# Tracing a nanobody interface on a bacterial thioredoxin family protein

The binder covers a surface made of loops and helix edges on a bacterial thioredoxin family protein. This patch includes a tryptophan, an acidic stretch and loop backbone available for hydrogen bonding. The binder is a nanobody (VHH) of 120 residues.

Target sequence: MTSSQFVRAVVKDADFHEGVLKAPVPVLVVFRASWNGPCKQLAPVVEKIAEDFRTEVRVVSVDIDDCPETSHRYGVRSVPMAVAFEQGQKTGSHTGLTNRETLLRLMGLG

Starting binder: DVQLVESGGGLVQPGGSLRLSCAASGDTSNIEKMGWYRQAPGKQRELVATIISDGSTKYADSVKGRFTISRDNAKNTVYLQMNSLRPEDTAVYYCNAVVLQDPFEAKIYWGQGTLVTVSS

The two are predicted to dock like this:
């Protein structure tokens, strides 16, 4: 129901290249599913990071149901999973529900 | 761990029907979602249909009205009834399950796939 103003949703696999790989800033990608409890619990943490660092990084969500090819390509074996990108290249990842501090470290912000 | 085994694929003429089955075994107590995806030669894997634990379903636009997903919770089995099949439905069909195994993450499992060929 509610959409985020600061987190960019990749709604199909074709949108990933433009939204993530061509981004001019580092990107935090969160692979998720809307029906999954841990993903729901992580969402406010991700939203706050996206708001606080909106000029330093791009934060992107990818739904594993809508983007199965992207999810497969990056080896997503569980949700939630956070993956950091810079200049079109993966720079790190974290699997599972986590906190702000861990995500900021993943992105080199903390 | 969870194992998924698909069955029901085969060769069928345009306009025909097939019913795919996918049985889950192993640690199946908290399956949040089961679904069907397909990949045609040279194409990307795409969603066909999903069903989540509350019974809600989702379908690709290309199959709405022709395909029906259903689930037998007692058997941990999901089915895909495919009617009015077309040559463009030719693909390997993969079963998928997402299982909540702890409070921090849900694991994603895939079957090996079953080939569906729609041809005269």
């Amino acid at each position: 129901m509610t959409s985020s103003q600061f987190v960019r949703a990749v709604v199909k696999d074709a949108d990933f290249h433009e939204g993530v790989l061509k981004a001019p800033v580092p990107v935090l990608v969160v692979f998720r599913a809307s029906w999954n409890g841990p993903c729901k619990q992580l969402a406010p943490v991700v939203e706050k990071i996206a708001e606080d660092f909106r000029t330093e990084v791009r934060v992107v969500s990818v739904d594993i149901d809508d983007c199965p090819e992207t999810s497969h390509r990056y080896g997503v074996r569980s949700v939630p999973m956070a993956v950091a990108f810079e200049q079109g290249q993966k720079t790190g990842s974290h699997t599972g529900l986590t906190n702000r501090e861990t995500l900021l470290r993943l992105m080199g912000l903390g | 761990d969870v194992q998924l085994v698909e069955s029901g694929g085969g060769l069928v003429q345009p306009g025909g029907s097939l019913r795919l089955s996918c049985a889950a075994s192993g640690d199946t107590s908290n399956i949040e979602k089961m679904g069907w995806y397909r990949q045609a030669p040279g194409k990307q894997r795409e969603l066909v249909a999903t069903i989540i634990s509350d019974g809600s379903t989702k379908y690709a636009d290309s199959v709405k009205g022709r395909f029906t997903i259903s689930r037998d919770n007692a058997k941990n089995t999901v089915y895909l009834q495919m009617n009015s099949l077309r040559p463009e439905d030719t693909a390997v069909y993969y079963c998928n399950a997402v299982v909540l195994q702890d409070p921090f993450e849900a694991k994603i499992y895939w079957g090996q796939g079953t080939l569906v060929t729609v041809s005269s």

Numbering runs sequentially along each chain, not by an antibody scheme. Every structure and outcome here is a computational prediction, not a laboratory measurement.

At the start, binder residues Glu32, Lys33, Ile52 and Val98 surround target Trp35. Binder Lys33, Tyr37 and Lys58 engage target Asp65 and Asp66, while the CDR3 loop makes backbone hydrogen bonds to target Arg77, Val79 and Leu97. All mutations are in the binder, and each trial is compared with the parent sequence, the best design so far.

## Trial 1: Position 58

Arginine goes in place of Lys58, a CDR2 residue that forms a salt bridge with target Asp66. The predicted verdict is inconsequential, and the parent sequence stays. Arginine keeps the bridge, and binder Leu47 gains contact with target Asp65. Either positive side chain seems to suit this acidic spot.

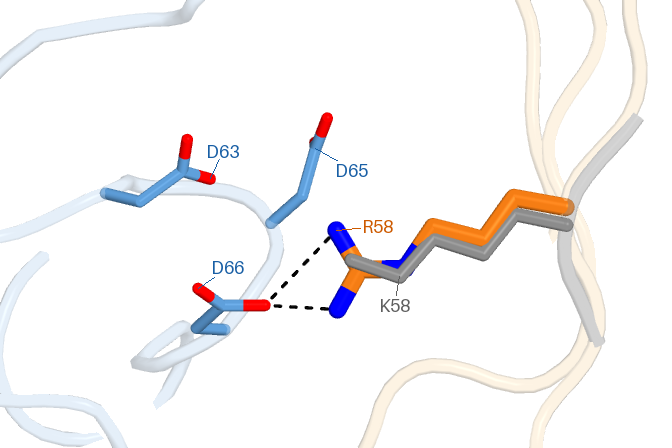
Arginine in place of Lys58 near target Asp63, Asp65 and Asp66, with the old side chain gray, the new one orange and target residues blue. Throughout, dashed lines are the polar contacts of just the one model drawn; a bond that most other predictions lack is treated as absent in the text.

## Trial 2: Positions 107 and 108

This CDR3 variant has threonine in place of Lys107 and tryptophan in place of Ile108. Lys107 only grazes target Arg77 and Ser78. Ile108 nestles against target Ile64, Val76, Arg77 and Ser78, and shares a backbone hydrogen bond with that arginine.

Relative to the parent sequence, the variant is predicted to bind far worse and is dropped. No reliable complex emerges. Tryptophan may be too bulky for the site, though neither mutation is tested alone.

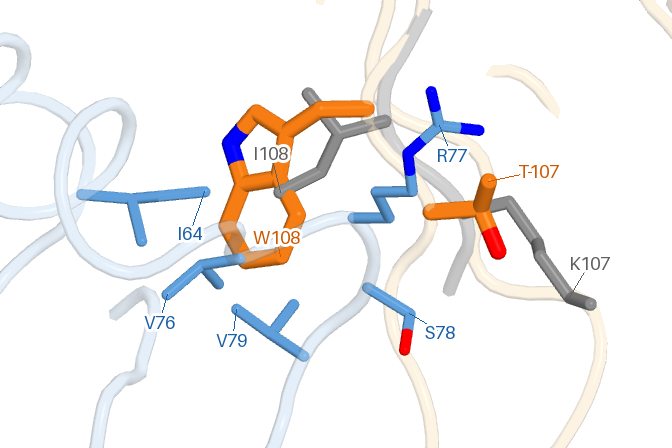
Tryptophan at 108 and threonine at 107, laid onto the parent's pose beside target Ile64 and Val76 to Val79.

## Trial 3: Position 32

Leucine goes in place of Glu32, which lies in CDR1 against target Trp35 and hydrogen-bonds to target Asn36. With leucine, the binder is predicted to rank below the parent sequence, which stands. Contact with Trp35 survives and binder Lys107 settles against target Ser78, but the hydrogen bond is gone. Glutamate's polar, charged tip probably supplies something that packing cannot.

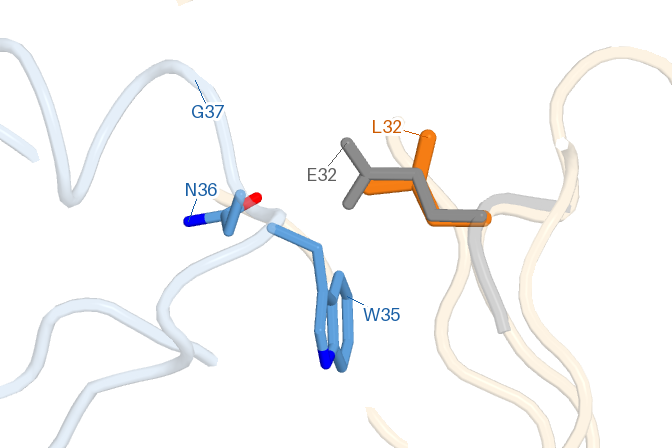
Leucine in place of Glu32 beside target Trp35, Asn36 and Gly37.

## Trial 4: Positions 32, 100 and 104

The mutations are tryptophan in place of Glu32, glutamine in place of Leu100 and isoleucine in place of Phe104. Glu32 meets target Trp35 and Asn36. In CDR3, Leu100 rests on target Pro38, and Phe104 meets target Leu97 through packing and a backbone hydrogen bond.

Predicted recognition of the target is far poorer, so the parent sequence remains. With no trustworthy placement of the binder, the loss cannot be traced to one contact.

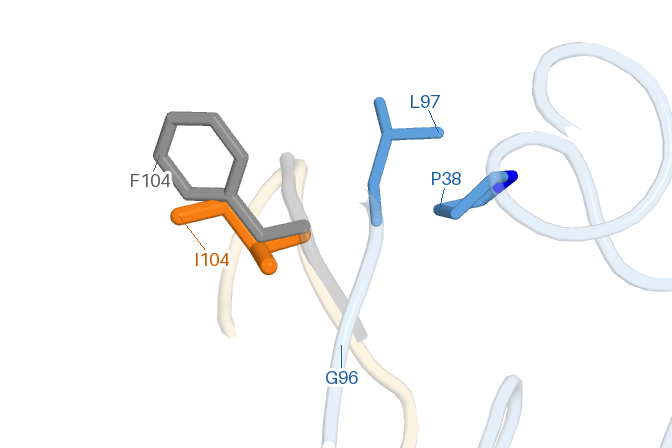
Isoleucine in place of Phe104 with target Pro38, Gly96 and Leu97.

## Trial 5: Positions 58, 104 and 107

This variant has arginine in place of Lys58, tyrosine in place of Phe104 and arginine in place of Lys107. The old residues respectively pair with target Asp66, hold target Leu97 and brush target Arg77 and Ser78.

The change is predicted to help binding, and all three mutations enter the parent sequence. Each keeps its predecessor's contacts, and binder Leu47 again reaches target Asp65. Arg58 alone was neutral, which points to the other mutations or the combination, but the contacts do not explain the gain.

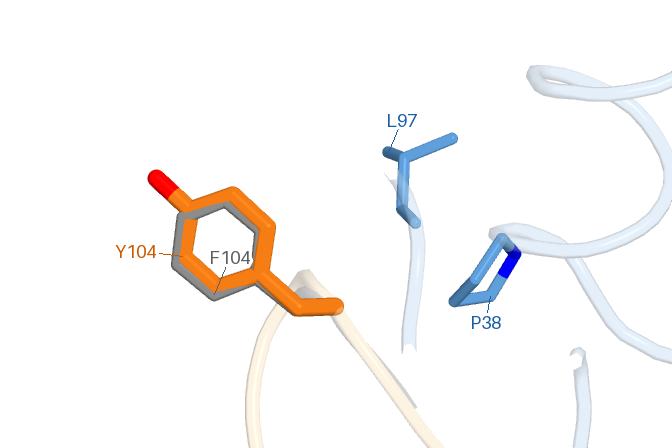
Tyrosine in place of Phe104 beside target Pro38 and Leu97.

## Trial 6: Position 105

Leucine goes in place of Glu105, a CDR3 residue that now only skims target Pro38, Ser78, Val79, Pro80, Thr95 and Gly96. The computed verdict is beneficial, and Leu105 joins the parent sequence. It packs against target Gly96. These uncharged surroundings offer glutamate no salt bridge, so removing a charge that prefers water may account for the gain.

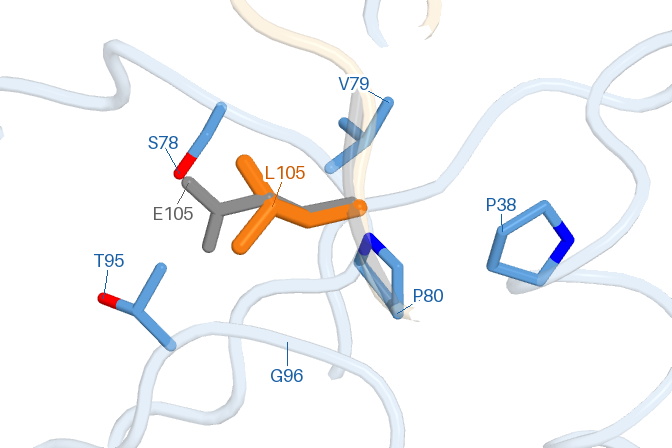
Leucine in place of Glu105 among target Pro38, Ser78, Val79, Pro80, Thr95 and Gly96.

## Trial 7: Positions 58 and 104

Asparagine goes in place of Arg58, which touches target Asp65 and pairs with target Asp66. Isoleucine goes in place of Tyr104, the partner of target Leu97.

Relative to the parent sequence, predicted binding is much weaker, and neither mutation is kept. Ile104 preserves the Leu97 contacts, but Asn58 finds no lasting partner, and binder Leu47 leaves target Asp65. The lost salt bridge is a plausible cause, though not an isolated one.

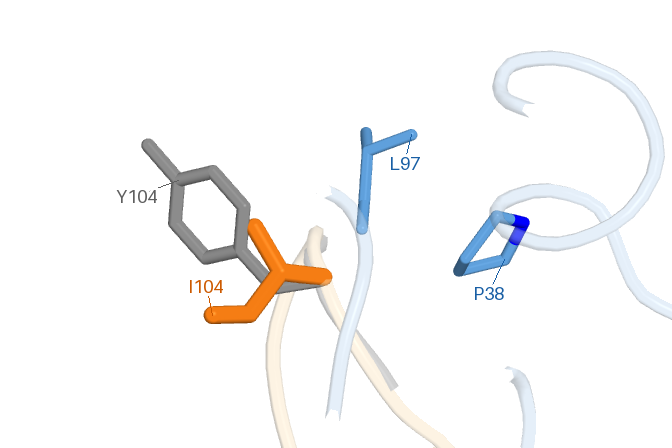
Isoleucine in place of Tyr104 beside target Pro38 and Leu97.

## Trial 8: Positions 32, 100 and 105

The variant carries asparagine in place of Glu32, lysine in place of Leu100 and serine in place of Leu105. The old residues contact target Trp35 and Asn36, target Pro38 and target Gly96, respectively.

With these mutations, the binder is expected to rank far below the parent sequence and is set aside. Asn32 keeps Trp35 but misses the hydrogen bond, Lys100 has no stable contact, and Ser105 only brushes the target. The losses probably add up.

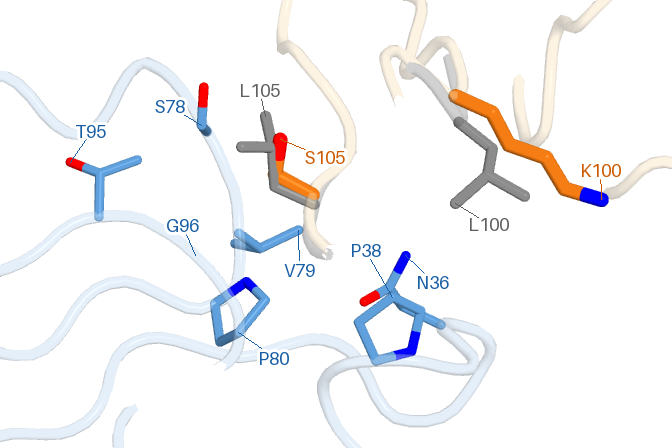
Serine at 105 and lysine at 100 near target Asn36, Pro38, Val79 and Gly96.

## Trial 9: Position 108

Proline goes in place of Ile108, which packs among target Ile64, Val76, Arg77 and Ser78 and bonds to the Arg77 backbone. Modelled recognition is far poorer, and the parent sequence is retained. No dependable binding geometry is found. Proline lacks a backbone NH and restricts the chain, so it likely disrupts both the hydrogen bond and the packing.

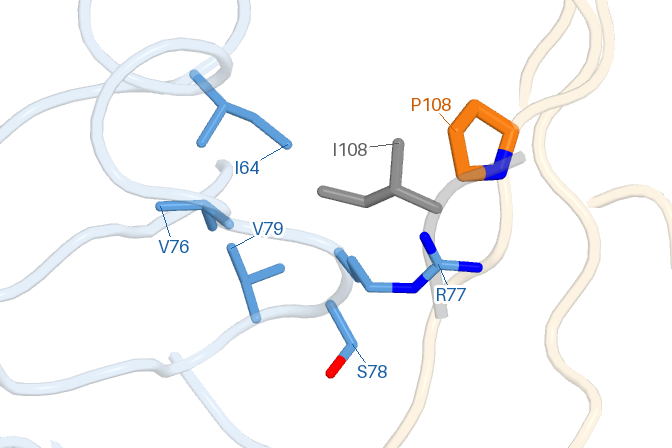
Proline in place of Ile108 with target Ile64 and Val76 to Val79.

## Trial 10: Positions 32 and 104

Glutamine goes in place of Glu32, the partner of target Trp35 and Asn36, and tryptophan in place of Tyr104, the partner of target Leu97. The change is predicted to hurt binding and is not adopted. Both new residues keep those contacts, but binder Leu105 loses target Gly96. The larger ring may disturb its neighbor, or the charge at 32 may matter.

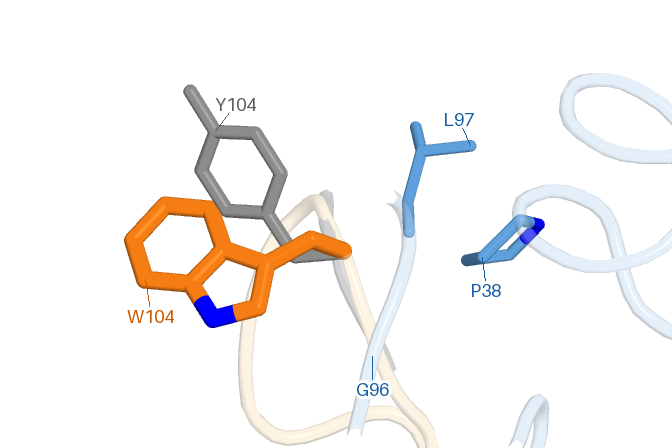
Tryptophan in place of Tyr104 beside target Pro38, Gly96 and Leu97.

## Trial 11: Position 105

Glutamine goes in place of Leu105, which sits against target Gly96. The predicted verdict is little difference, so leucine stays. Gln105 instead touches and hydrogen-bonds to target Ser78. Since glutamine is a neutral counterpart of the original glutamate, this suggests that shedding the charge matters more here than being hydrophobic.

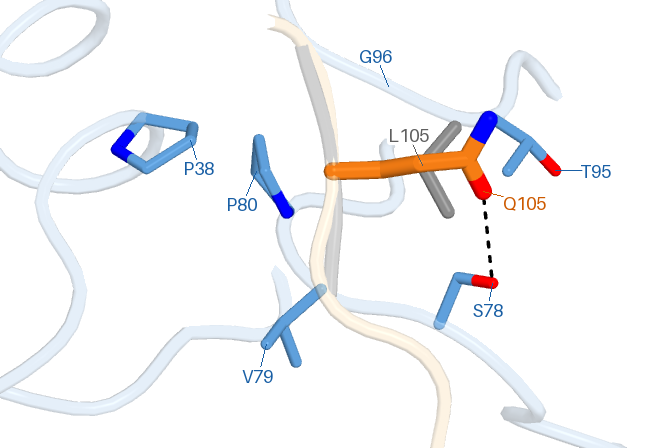
Glutamine in place of Leu105 near target Ser78, Val79, Pro80 and Gly96.

## Trial 12: Positions 102, 104 and 108

CDR3 receives asparagine in place of Asp102, asparagine in place of Tyr104 and histidine in place of Ile108. Asp102 grazes target Pro38, Tyr104 holds target Leu97, and Ile108 occupies the site by target Ile64 and Val76.

Relative to the parent sequence, the variant is expected to bind far worse and is discarded. Its placement is uncertain. Polar side chains at two largely nonpolar contacts may be responsible.

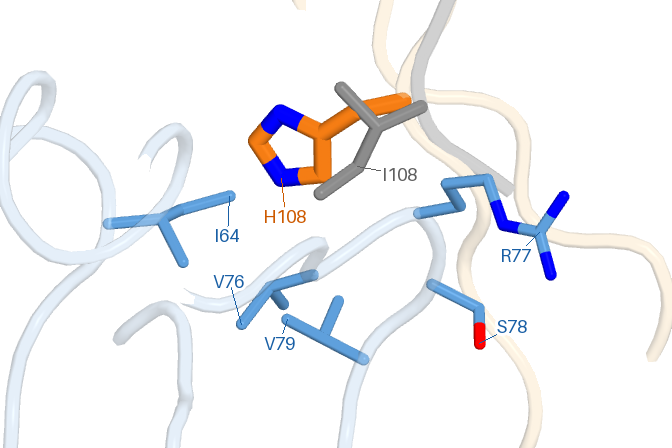
Histidine in place of Ile108, laid onto the parent's pose beside target Ile64 and Val76 to Val79.

## Trial 13: Positions 58 and 105

Isoleucine goes in place of Arg58, which engages target Asp65 and Asp66, and alanine in place of Leu105, which meets target Gly96. With both, the binder is predicted to rank far below the parent sequence, which carries on. Ile58 makes no persistent contact, and Ala105 hardly reaches the target. As in trials 7 and 8, a lost salt bridge or a short side chain at 105 could be costly.

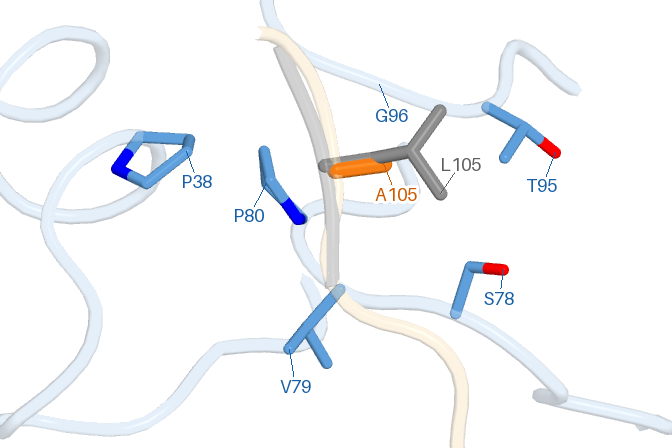
Alanine in place of Leu105 near target Pro38, Ser78, Val79, Pro80 and Gly96.

## Trial 14: Positions 100 and 106

Asparagine goes in place of Leu100, which rests on target Pro38. Proline goes in place of Ala106, whose backbone bonds to that of target Val79. Predicted recognition is much poorer, and the parent sequence is unchanged. No credible complex forms in the model. Proline may break the backbone pairing, while asparagine gives up nonpolar packing.

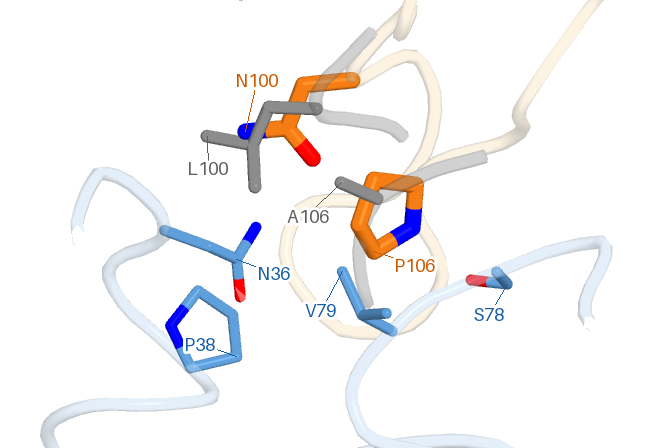
Proline at 106 and asparagine at 100 with target Asn36, Pro38, Ser78 and Val79.

## Trial 15: Positions 98 and 108

Methionine goes in place of Val98, a CDR3 contact of target Trp35, and glutamate in place of Ile108, by target Ile64 and Val76 to Ser78. The change is predicted to hurt binding severely and is dropped. The binder has no well-defined position. Burying a charge against nonpolar side chains is a likely penalty, although methionine may contribute.

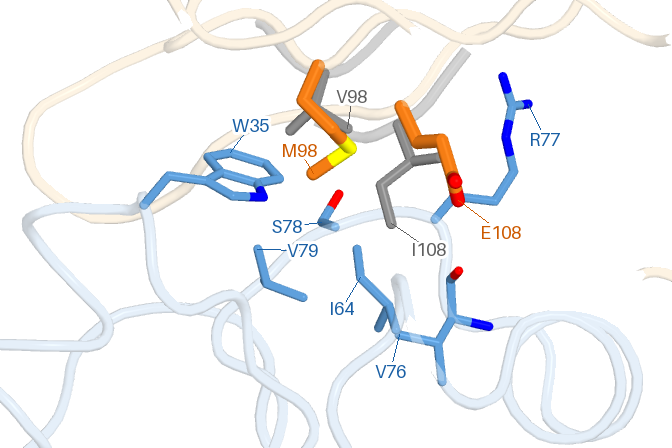
Glutamate at 108 and methionine at 98 with target Trp35, Ile64 and Val76 to Val79.

## Trial 16: Positions 103, 106 and 108

CDR3 takes isoleucine in place of Pro103, leucine in place of Ala106 and threonine in place of Ile108. Pro103 skims target Pro38 and Leu97, while Ala106 and Ile108 bond to the backbone of target Val79 and Arg77, respectively.

The computed verdict is detrimental, and the parent sequence holds. The binder shifts: Leu106 takes over the Arg77 bond and contacts target Trp35 and Arg77 to Val79, while Ile103 and Thr108 have no steady partners. Binder Arg58 gains a salt bridge to target Asp63, contacts around target Asp65 rearrange, and binder Glu32 loses target Asn36. The new arrangement apparently does not repay these losses.

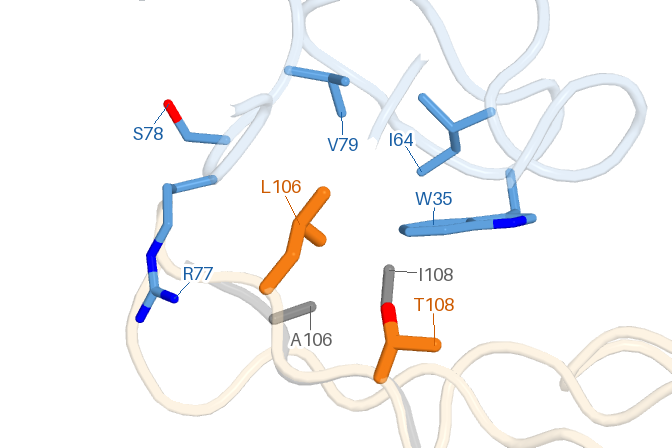
Leucine at 106 and threonine at 108 near target Trp35, Ile64 and Arg77 to Val79, with the old binder laid onto the new pose.

## Trial 17: Positions 52 and 102

Leucine goes in place of Ile52, a CDR2 contact of target Trp35, and asparagine in place of Asp102, which grazes target Pro38. Relative to the parent sequence, the variant is predicted to bind better, and both mutations are carried forward. The contacts stay the same and leave the gain unexplained. A better fit to the tryptophan or the removal of a charge could contribute.

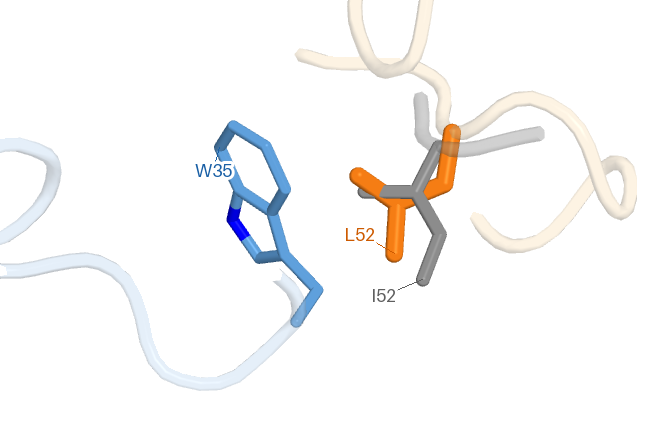
Leucine in place of Ile52 beside target Trp35.

## Trial 18: Position 104

Lysine goes in place of Tyr104, which packs against target Leu97 and bonds to its backbone. With lysine, the binder is expected to rank alongside the parent sequence, so tyrosine stays. Both Leu97 contacts persist, though binder Leu105 loses target Gly96. Lysine's hydrocarbon stem can apparently stand in for the ring.

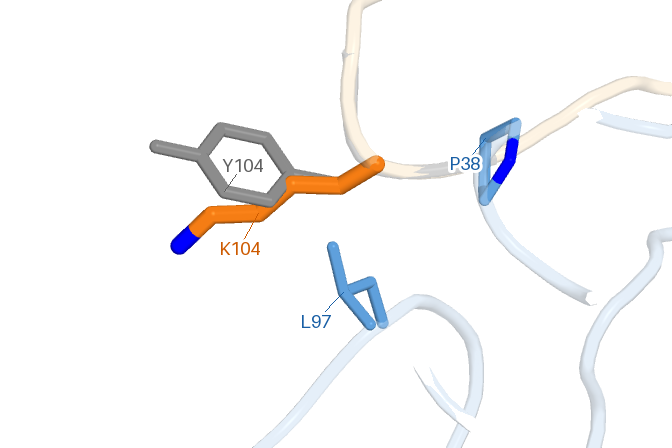
Lysine in place of Tyr104 beside target Pro38 and Leu97.

## The best design

The best design comes from trial 17 and differs from the start by Leu52, Arg58, Asn102, Tyr104, Leu105 and Arg107. It is predicted to bind far better, with a confidently modelled interface that also includes binder framework residue Arg45 against target Glu69 and His72.

Final binder: DVQLVESGGGLVQPGGSLRLSCAASGDTSNIEKMGWYRQAPGKQRELVATILSDGSTRYADSVKGRFTISRDNAKNTVYLQMNSLRPEDTAVYYCNAVVLQNPYLARIYWGQGTLVTVSS

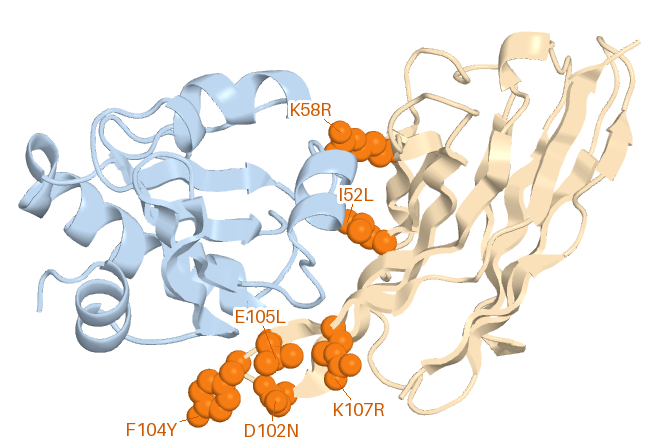
The final complex, with the target pale blue, the binder pale orange and side chains that differ from the start as orange spheres.

## What this target wants from a binder

The predictions favor a CDR3 whose backbone pairs with target Leu97, Val79 and Arg77 through binder positions 104, 106 and 108. Position 108 appears to need a medium-sized nonpolar side chain. Every variant lacking Ile108 fares worse, although only proline is tested alone. Binder Ala106 and Leu100 also look worth keeping, on evidence from combined mutations.

Around target Trp35, the predictions favor aliphatic residues at binder positions 52 and 98, with Glu32 reaching target Asn36. Target Asp65 and Asp66 suit positive partners: lysine at binder position 33, and lysine or arginine at 58. Binder position 105 does best with a fairly long, uncharged side chain such as leucine or glutamine, while 104 accepts tyrosine or lysine.

The predictions argue against proline in the paired backbone, glutamate at 105 and leucine at 32. Less directly, they also disfavor losing the charge at 58, shortening 105, and placing bulky or polar side chains at 108.